The starting design is a nanobody that sits against a GNAT family acetyltransferase from Corynebacterium, making most of its contacts through CDR3. All structures and effects on binding described here are computed, not measured, and reflect how a structure prediction model judges the interface.

Target sequence: MLETLWPPSTLQIRAGGLRIVAITDEHLPHVCTITFADIYGDTIPDHAFTWLFTSTPVAAAQFRWSNRANMSSKKWSLDLAAFNEHTGEFIGAIDLRATNFATTRCISTGSWVLHKHQGRGYGTTIRRAICEYGLVTLGATVMQTVWIAGNHASAAVSAKVGYRVVESVTAPAGPNGTPLPAVLAELRRDDYTPNPDVVITGHTPSLHEFLTGERPGPAPSE

Starting nanobody: EVQLVESGGRLVRTGGSLRLSCAASGLIFGNSDMSWFRQAPGKEREVVADISDTGGNTWHADFVKGRFTISRDNAKNTVYLQMNSLKPEDTAVYYCAKIWKTIVISAFHWGQGTQVTVSS

Co-folded model of the target and the binder:
Amino acid sequence: MLETLWPPSTLQIRAGGLRIVAITDEHLPHVCTITFADIYGDTIPDHAFTWLFTSTPVAAAQFRWSNRANMSSKKWSLDLAAFNEHTGEFIGAIDLRATNFATTRCISTGSWVLHKHQGRGYGTTIRRAICEYGLVTLGATVMQTVWIAGNHASAAVSAKVGYRVVESVTAPAGPNGTPLPAVLAELRRDDYTPNPDVVITGHTPSLHEFLTGERPGPAPSE
Amino acid sequence: EVQLVESGGRLVRTGGSLRLSCAASGLIFGNSDMSWFRQAPGKEREVVADISDTGGNTWHADFVKGRFTISRDNAKNTVYLQMNSLKPEDTAVYYCAKIWKTIVISAFHWGQGTQVTVSS
């Protein structure tokens, strides 16, 4: 009965051999015990995520529980995990975040893929799937993301997905949190062509209201 | 694009008060928490105070606690820093910052800054 208590539990997004689901307690070991080597291998790039050097597994779990516990249509962080649909192997993690979505219609996203799974198109597949969910299913007018300027892999994924850079920003990176140049990029619904290869199930009326604050319209007459 | 415009910085005497304002305008970049930072000559920027998107949670650095207060008026899209009992060591350029977050990164969009000078 988790679906009546926490509507995201029924969501499944399938694309390109991946199954993307909302993180529940059974998924926490996959996302809370990650080391920098699990994402970057033997070499720490200048743009490495700072949390990989400061977070503990307990703190990471508390962060995930807090995100889940504090969700409302006014502000939410929807934490998702991606799995190989056929083998069940864990691939990576994603979030979607919104503040005052009823007004802003804006969703921010971040994602990462395990190092051993990089270079296989999973990052692009995940972002295309999330953009379809956000822009088409949730009705966002814009998807936003940020990458540090030297993160060429994220830049390439974003270009393939159709993001357009709109602003220069700064972000802390690496073990010391060094401020580096970064870019904020957007993909607008008006520039987006819906992707029928992304299959979304378990987006119930309760989930829609939970995230958007809107009751879905009545189903067509039977 | 977001634009942040700080105002209210000026020369004041030790013990004086100022109120800084940061007006946010422009397009969609997902509003979240806002912060005030300061940078004294030859020093790194340091966080002064944080405020949540609703204003319900605030944090102040120990070196300003009890003297500075961050607040916001969401109807005016404005964040404030009330600065009381000013000291010469509070002399700095004060910046407001808009924070963009995901599970992987926090990013800052900066204003141009406003100069606060506290004379003895």

Residues are numbered sequentially along each chain, without an antibody numbering scheme. In CDR3, Trp100 and Thr102 lie on the target's strands, Ile103 reaches target Phe63 and Ala93 to Asp95, and Val104 meets target Phe49 and Trp112. Binder Ile105 and Ala107 share target Val146, while binder Phe108, His109 and Trp110 follow the target strand from Glu167 to Pro172. CDR1 and CDR2 add contacts at target Lys75 and Thr99.

## Design 1: H109N

H109N ranks lower than the starting design. Binder His109 rests against target Glu167 and hydrogen bonds to it. The smaller asparagine may fail to reproduce that fit, although the variant cannot be placed reliably enough to tell. The starting design remains the current lead.

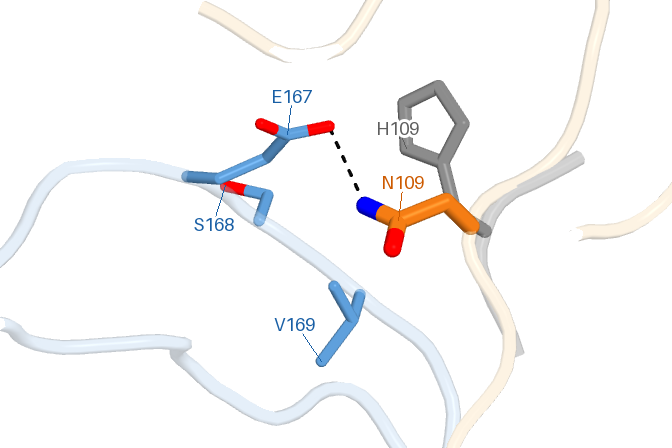
H109N, with the old side chain in gray, the new one in orange, and target Glu167, Ser168 and Val169 in blue. These views use one predicted model apiece and draw its polar contacts as dashes; some don't hold up in repeat predictions, and the text doesn't count them.

## Design 2: A107N

With A107N, predicted binding is much weaker. The methyl group of binder Ala107 lies against target Val146, and the asparagine variant has no dependable pose. A larger, polar group probably suits this close hydrophobic contact poorly, and alanine stays.

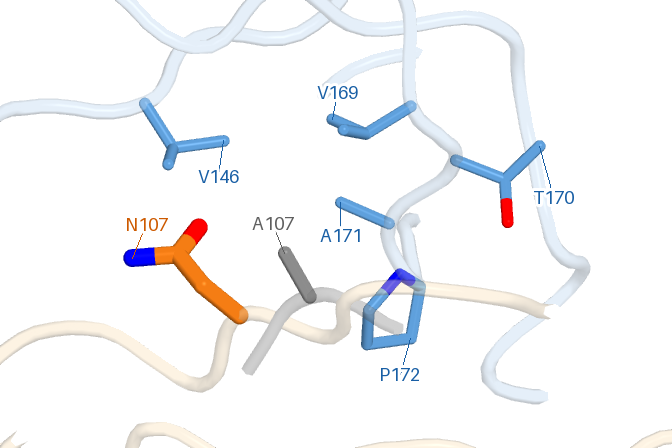
A107N beside target Val146 and Val169 to Pro172.

## Design 3: S52D + S106I

S52D + S106I comes out ahead in the prediction and becomes the current lead. In CDR2, Ser52 has no consistent partner, whereas Asp52 grazes target Lys75, suggesting a favorable charge attraction. In CDR3, Ile106 brushes target Thr170 to Pro172 just as serine does, though its hydrocarbon may suit the proline better. Neither substitution can be credited alone, and both carry forward.

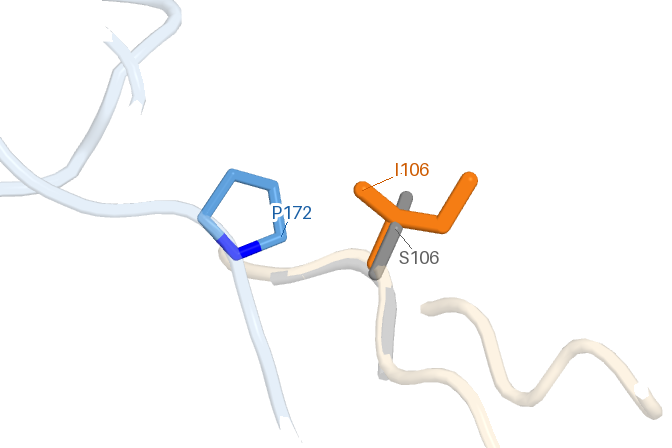
S106I next to target Pro172.

## Design 4: V104T

V104T ranks about level with the current lead and is not kept. Threonine, shaped much like valine, preserves packing with target Phe49, Gly110 and Ser111. It loses target Trp112 but adds a backbone hydrogen bond to Trp51, while binder Ile105 trades target Ala171 for Phe49. These small changes appear to balance.

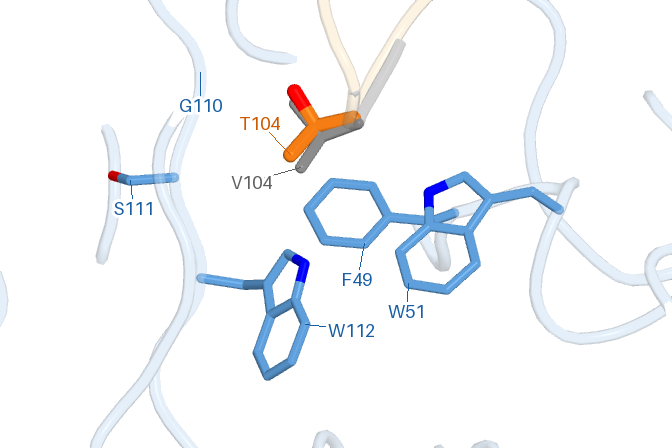
V104T among target Phe49, Trp51 and Gly110 to Trp112.

## Design 5: W100L + K101V

W100L + K101V is expected to hurt binding greatly. Binder Trp100 hydrogen bonds to target Ser108 and Gln144 and also covers Thr145, Val146 and Leu184, while the backbone of binder Lys101 bonds to target Arg97. The variant's placement is uncertain. Leucine lacks both the broad ring and the NH donor of tryptophan's side chain, a plausible cause, but the valine may contribute too.

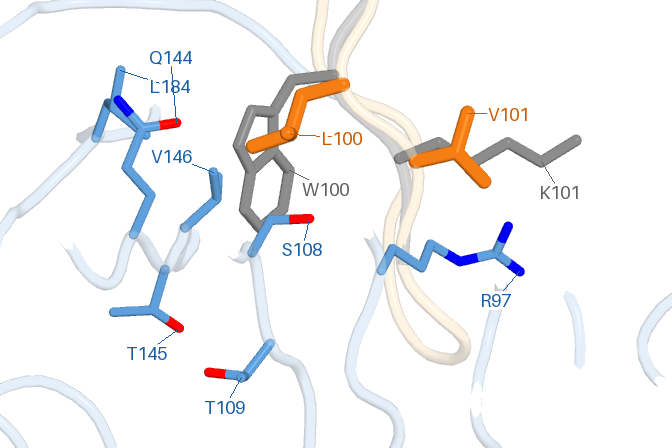
W100L + K101V with target Arg97, Ser108, Gln144, Val146 and Leu184.

## Design 6: I106K + F108L

I106K + F108L falls far behind the current lead in the prediction, without a trustworthy pose. Binder Phe108 leans on target Pro172 and forms a backbone-to-backbone hydrogen bond with Thr170, while binder Ile106 lightly contacts the same stretch. Losing the ring, adding a charge near the proline, or both could unsettle this pairing.

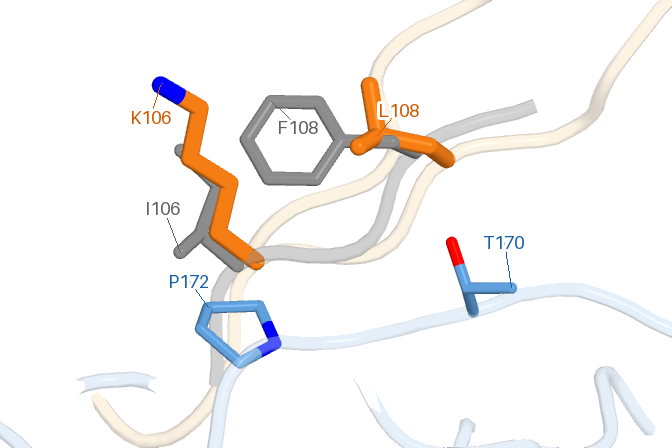
I106K + F108L near target Thr170 and Pro172.

## Design 7: F108Q

The F108Q design is predicted to bind much more weakly, and its position on the target is unresolved. Glutamine could in principle keep the backbone bond to target Thr170, so the loss points to the side chain. Aromatic rings stack well on proline, and contact with target Pro172 may hold the binder's backbone in place.

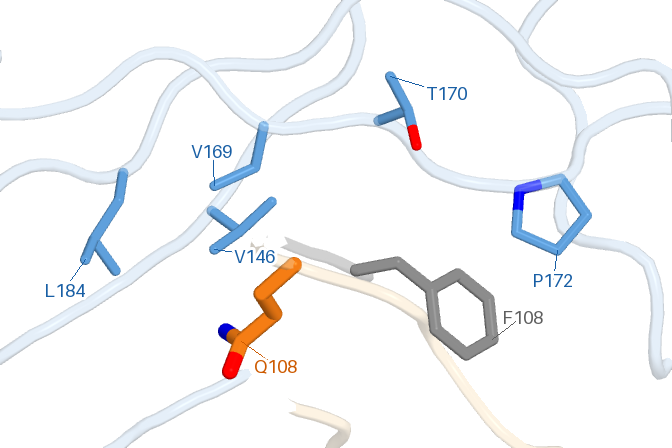
F108Q laid onto the earlier design's pose, with target Val146, Thr170 and Pro172.

## Design 8: I106G

I106G ranks far lower than the current lead and yields no reliable complex. Binder Ile106 only skims target Thr170 to Pro172, so lost contacts hardly explain the drop. Since the starting design manages with serine here, glycine's flexibility may be the problem, loosening the shape of CDR3.

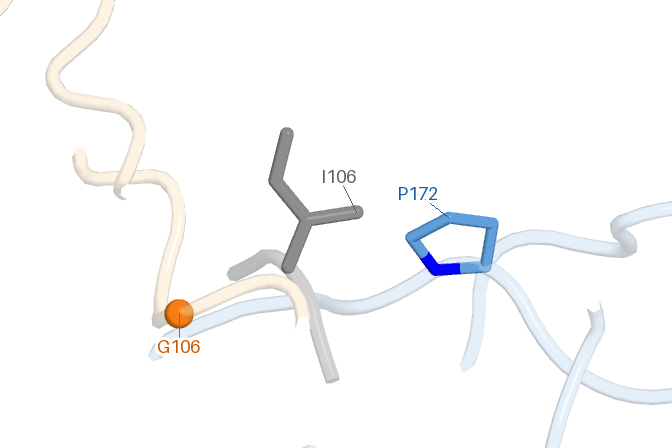
I106G laid onto the earlier design's pose, beside target Pro172.

## Design 9: I103Q

Predicted binding is stronger with I103Q, which joins the current lead. Binder Gln103 keeps isoleucine's packing against target Phe63, Ala93, Ile94 and Asp95, along with its backbone bonds to Trp51 and Asp95. It adds hydrogen bonds to target Arg64 and to the backbones of Ala93 and Gly110. The amide apparently satisfies polar groups that isoleucine cannot, outweighing a lost contact between binder Ile105 and target Ala171.

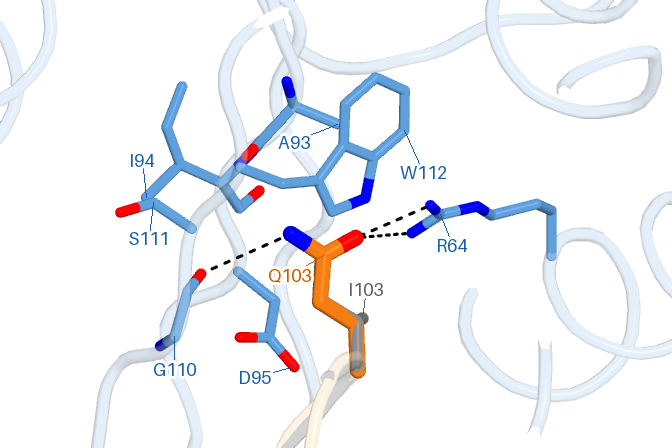
I103Q among target Arg64, Ala93, Asp95 and Gly110.

## Design 10: K101G

K101G comes out behind in the prediction, so lysine stays. Both residues make only glancing contact with target Arg97, and the variant even gains packing, of binder Ile28 on target Thr104 and binder Ile105 on target Ala171. The contacts do not explain the loss, though extra loop flexibility might.

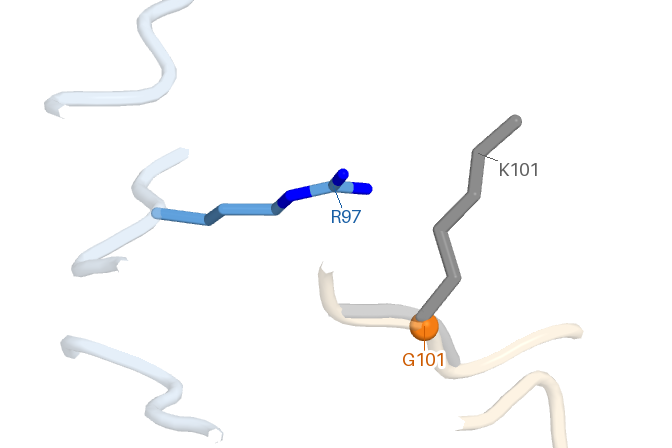
K101G beside target Arg97.

## Design 11: V104Y + H109F

V104Y + H109F leaves predicted binding essentially unchanged. Binder Tyr104 keeps target Phe49 and Gly110 and spreads onto Trp51, Ile94, Asp95, Ser111 and Trp112. Binder Phe109 exchanges the hydrogen bond to target Glu167 for packing on Glu167, Val169 and Leu184.

The backbone bond to target Trp51 shifts from binder position 103 to 104, and Gln103 gains a bond to target Asp79. However, binder Asp33 loses its salt bridge to target Lys75, and binder Thr102 leaves target Gly110. Gains and losses may cancel, and neither substitution is kept.

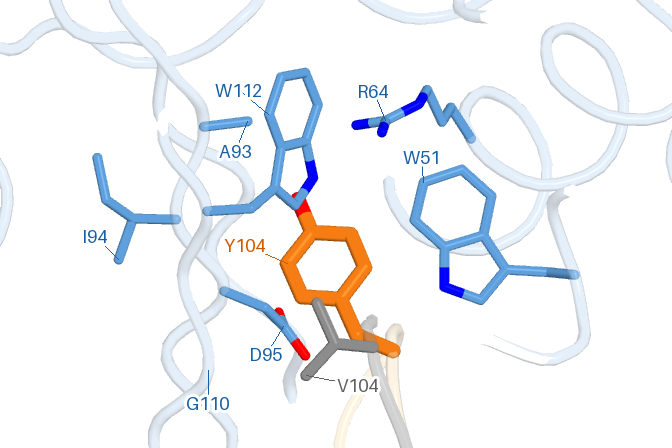
V104Y among target Trp51, Ile94, Asp95, Gly110 and Trp112.

## Design 12: D53G

The D53G design is predicted to bind much more tightly and becomes the current lead. In CDR2, Asp53 forms a salt bridge with target Lys75 and touches Thr99, whereas Gly53 hydrogen bonds through its backbone to target Asn100. In CDR1, Gly30 gains a backbone bond to that same asparagine, and Ile28 settles on target Thr104 and Cys106.

Removing the side chain seems to let both loops seat more closely. The gain comes despite the loss of binder Asp33's salt bridge to target Lys75 and binder Val2's backbone bond to target Glu167.

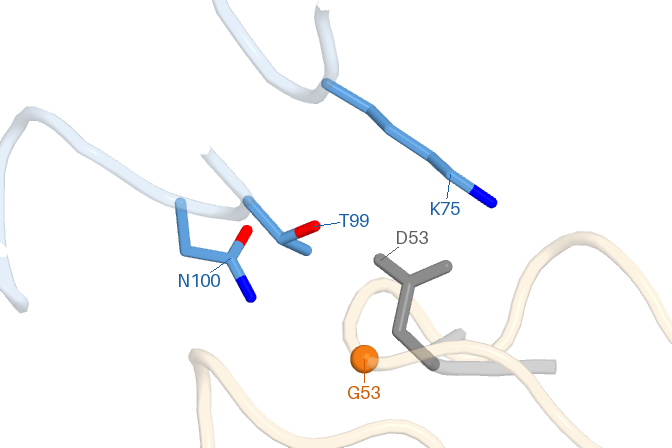
D53G with target Lys75, Thr99 and Asn100.

## Design 13: V104F

V104F ranks about the same as the current lead, which keeps valine. The ring adds contacts that include target Trp51, Ala93, Ile94 and Asp95, and binder Thr102 also reaches Asp95. Binder Gln103 gains a bond to target Asp79 but loses Ala93 and cedes the Trp51 bond to its neighbor, while binder Lys101 nears the like charge of target Arg97. The extra packing seems to be offset by these disturbances.

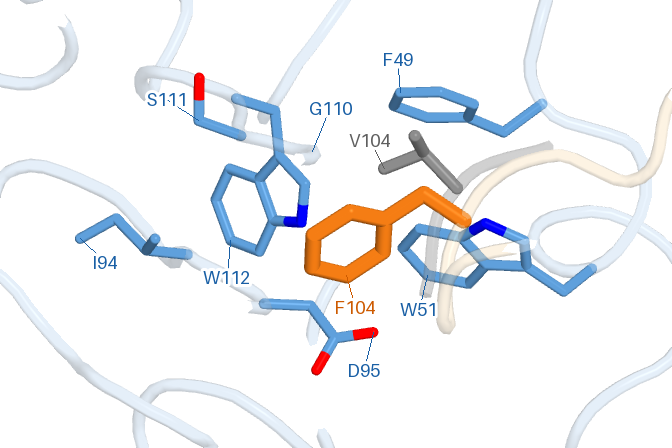
V104F among target Phe49, Trp51, Ile94, Asp95 and Trp112.

## Design 14: A107Y

A107Y is expected to hurt severely. In the current lead, Ala107 nestles against target Val146 and Val169, and with tyrosine no convincing pose emerges. The ring probably needs more room than these strands allow.

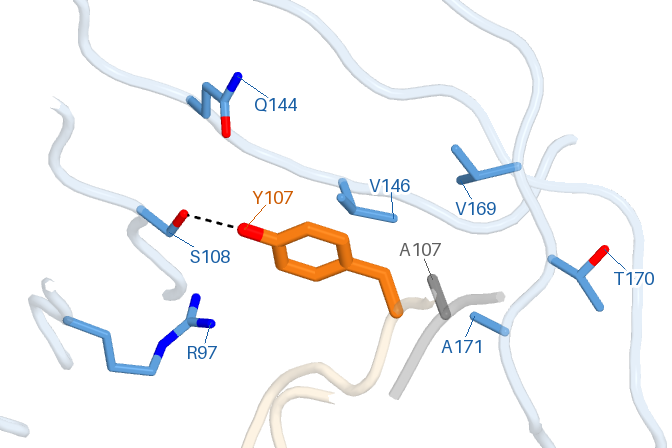
A107Y with target Gln144, Val146, Val169 and Thr170.

## Design 15: A107F

A107F ranks far below the current lead. Alanine's fit against target Val146 and Val169 again gives way to an uncertain placement. Because hydrophobic phenylalanine fares poorly along with asparagine and tyrosine, size is a likelier obstacle than polarity.

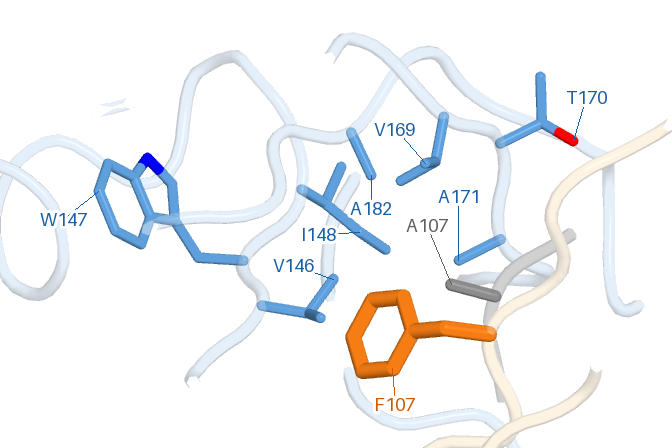
A107F with target Val146, Ile148, Val169 and Ala171.

## Design 16: G30R

With G30R, predicted binding is weaker. Binder Gly30 bonds through its backbone to target Asn100, but Arg30 finds no lasting partner. Binder Ile28 loses target Thr104 and Cys106, and binder Asn31 also leaves Cys106. The long side chain may displace CDR1, a cost that new packing of binder His109 on target Glu167 does not appear to repay.

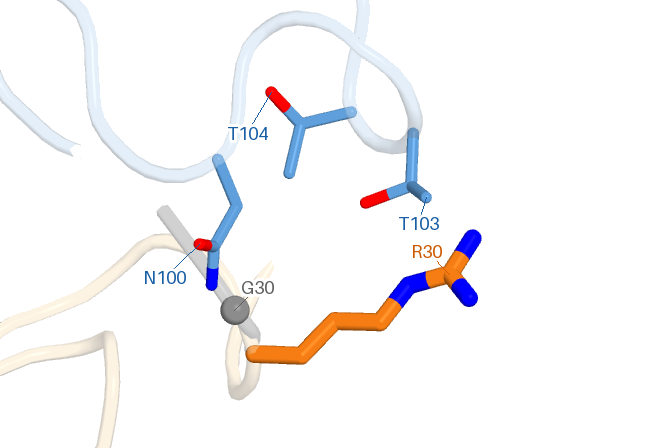
G30R near target Asn100, Thr103 and Thr104.

## The final design and what the target favors

The best of the series is design 12, which carries S52D + D53G + I103Q + S106I. It ranks far higher than the starting design, and its interface is predicted with confidence.

Final nanobody: EVQLVESGGRLVRTGGSLRLSCAASGLIFGNSDMSWFRQAPGKEREVVADIDGTGGNTWHADFVKGRFTISRDNAKNTVYLQMNSLKPEDTAVYYCAKIWKTQVIIAFHWGQGTQVTVSS

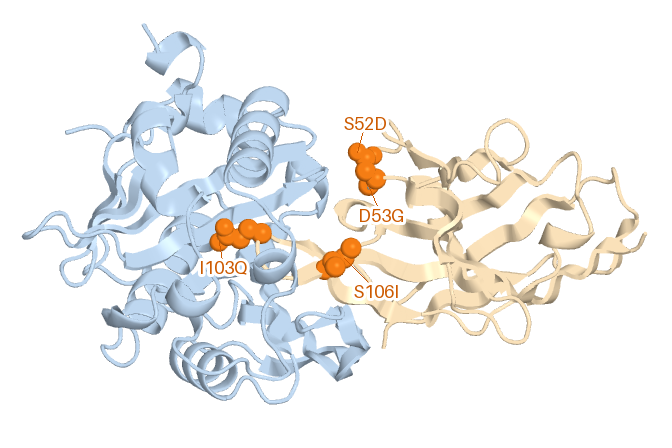
The final complex, with the target in pale blue, the binder in pale orange and the side chains that differ from the start as orange spheres.

The predictions favor a binder whose CDR3 carries the interface: a broad, hydrogen-bonding tryptophan at 100, a glutamine at 103 that both packs and bonds, a small alanine at 107, and an aromatic ring at 108 against target Pro172. Histidine suits binder position 109 better than asparagine. Position 104 accepts valine, threonine or an aromatic ring, with no clear reward for bulk.

Outside CDR3, they favor glycines at binder positions 30 and 53, whose backbones meet target Asn100. Binder Asp52 ends up in a salt bridge with target Lys75 and binder Ile106 rests on target Pro172, though their advantage over serine is seen only as a pair. The changes to avoid are larger side chains at binder positions 30 and 107, glycine at 101 or 106, and loss of the ring at 108 or, less certainly, at 100.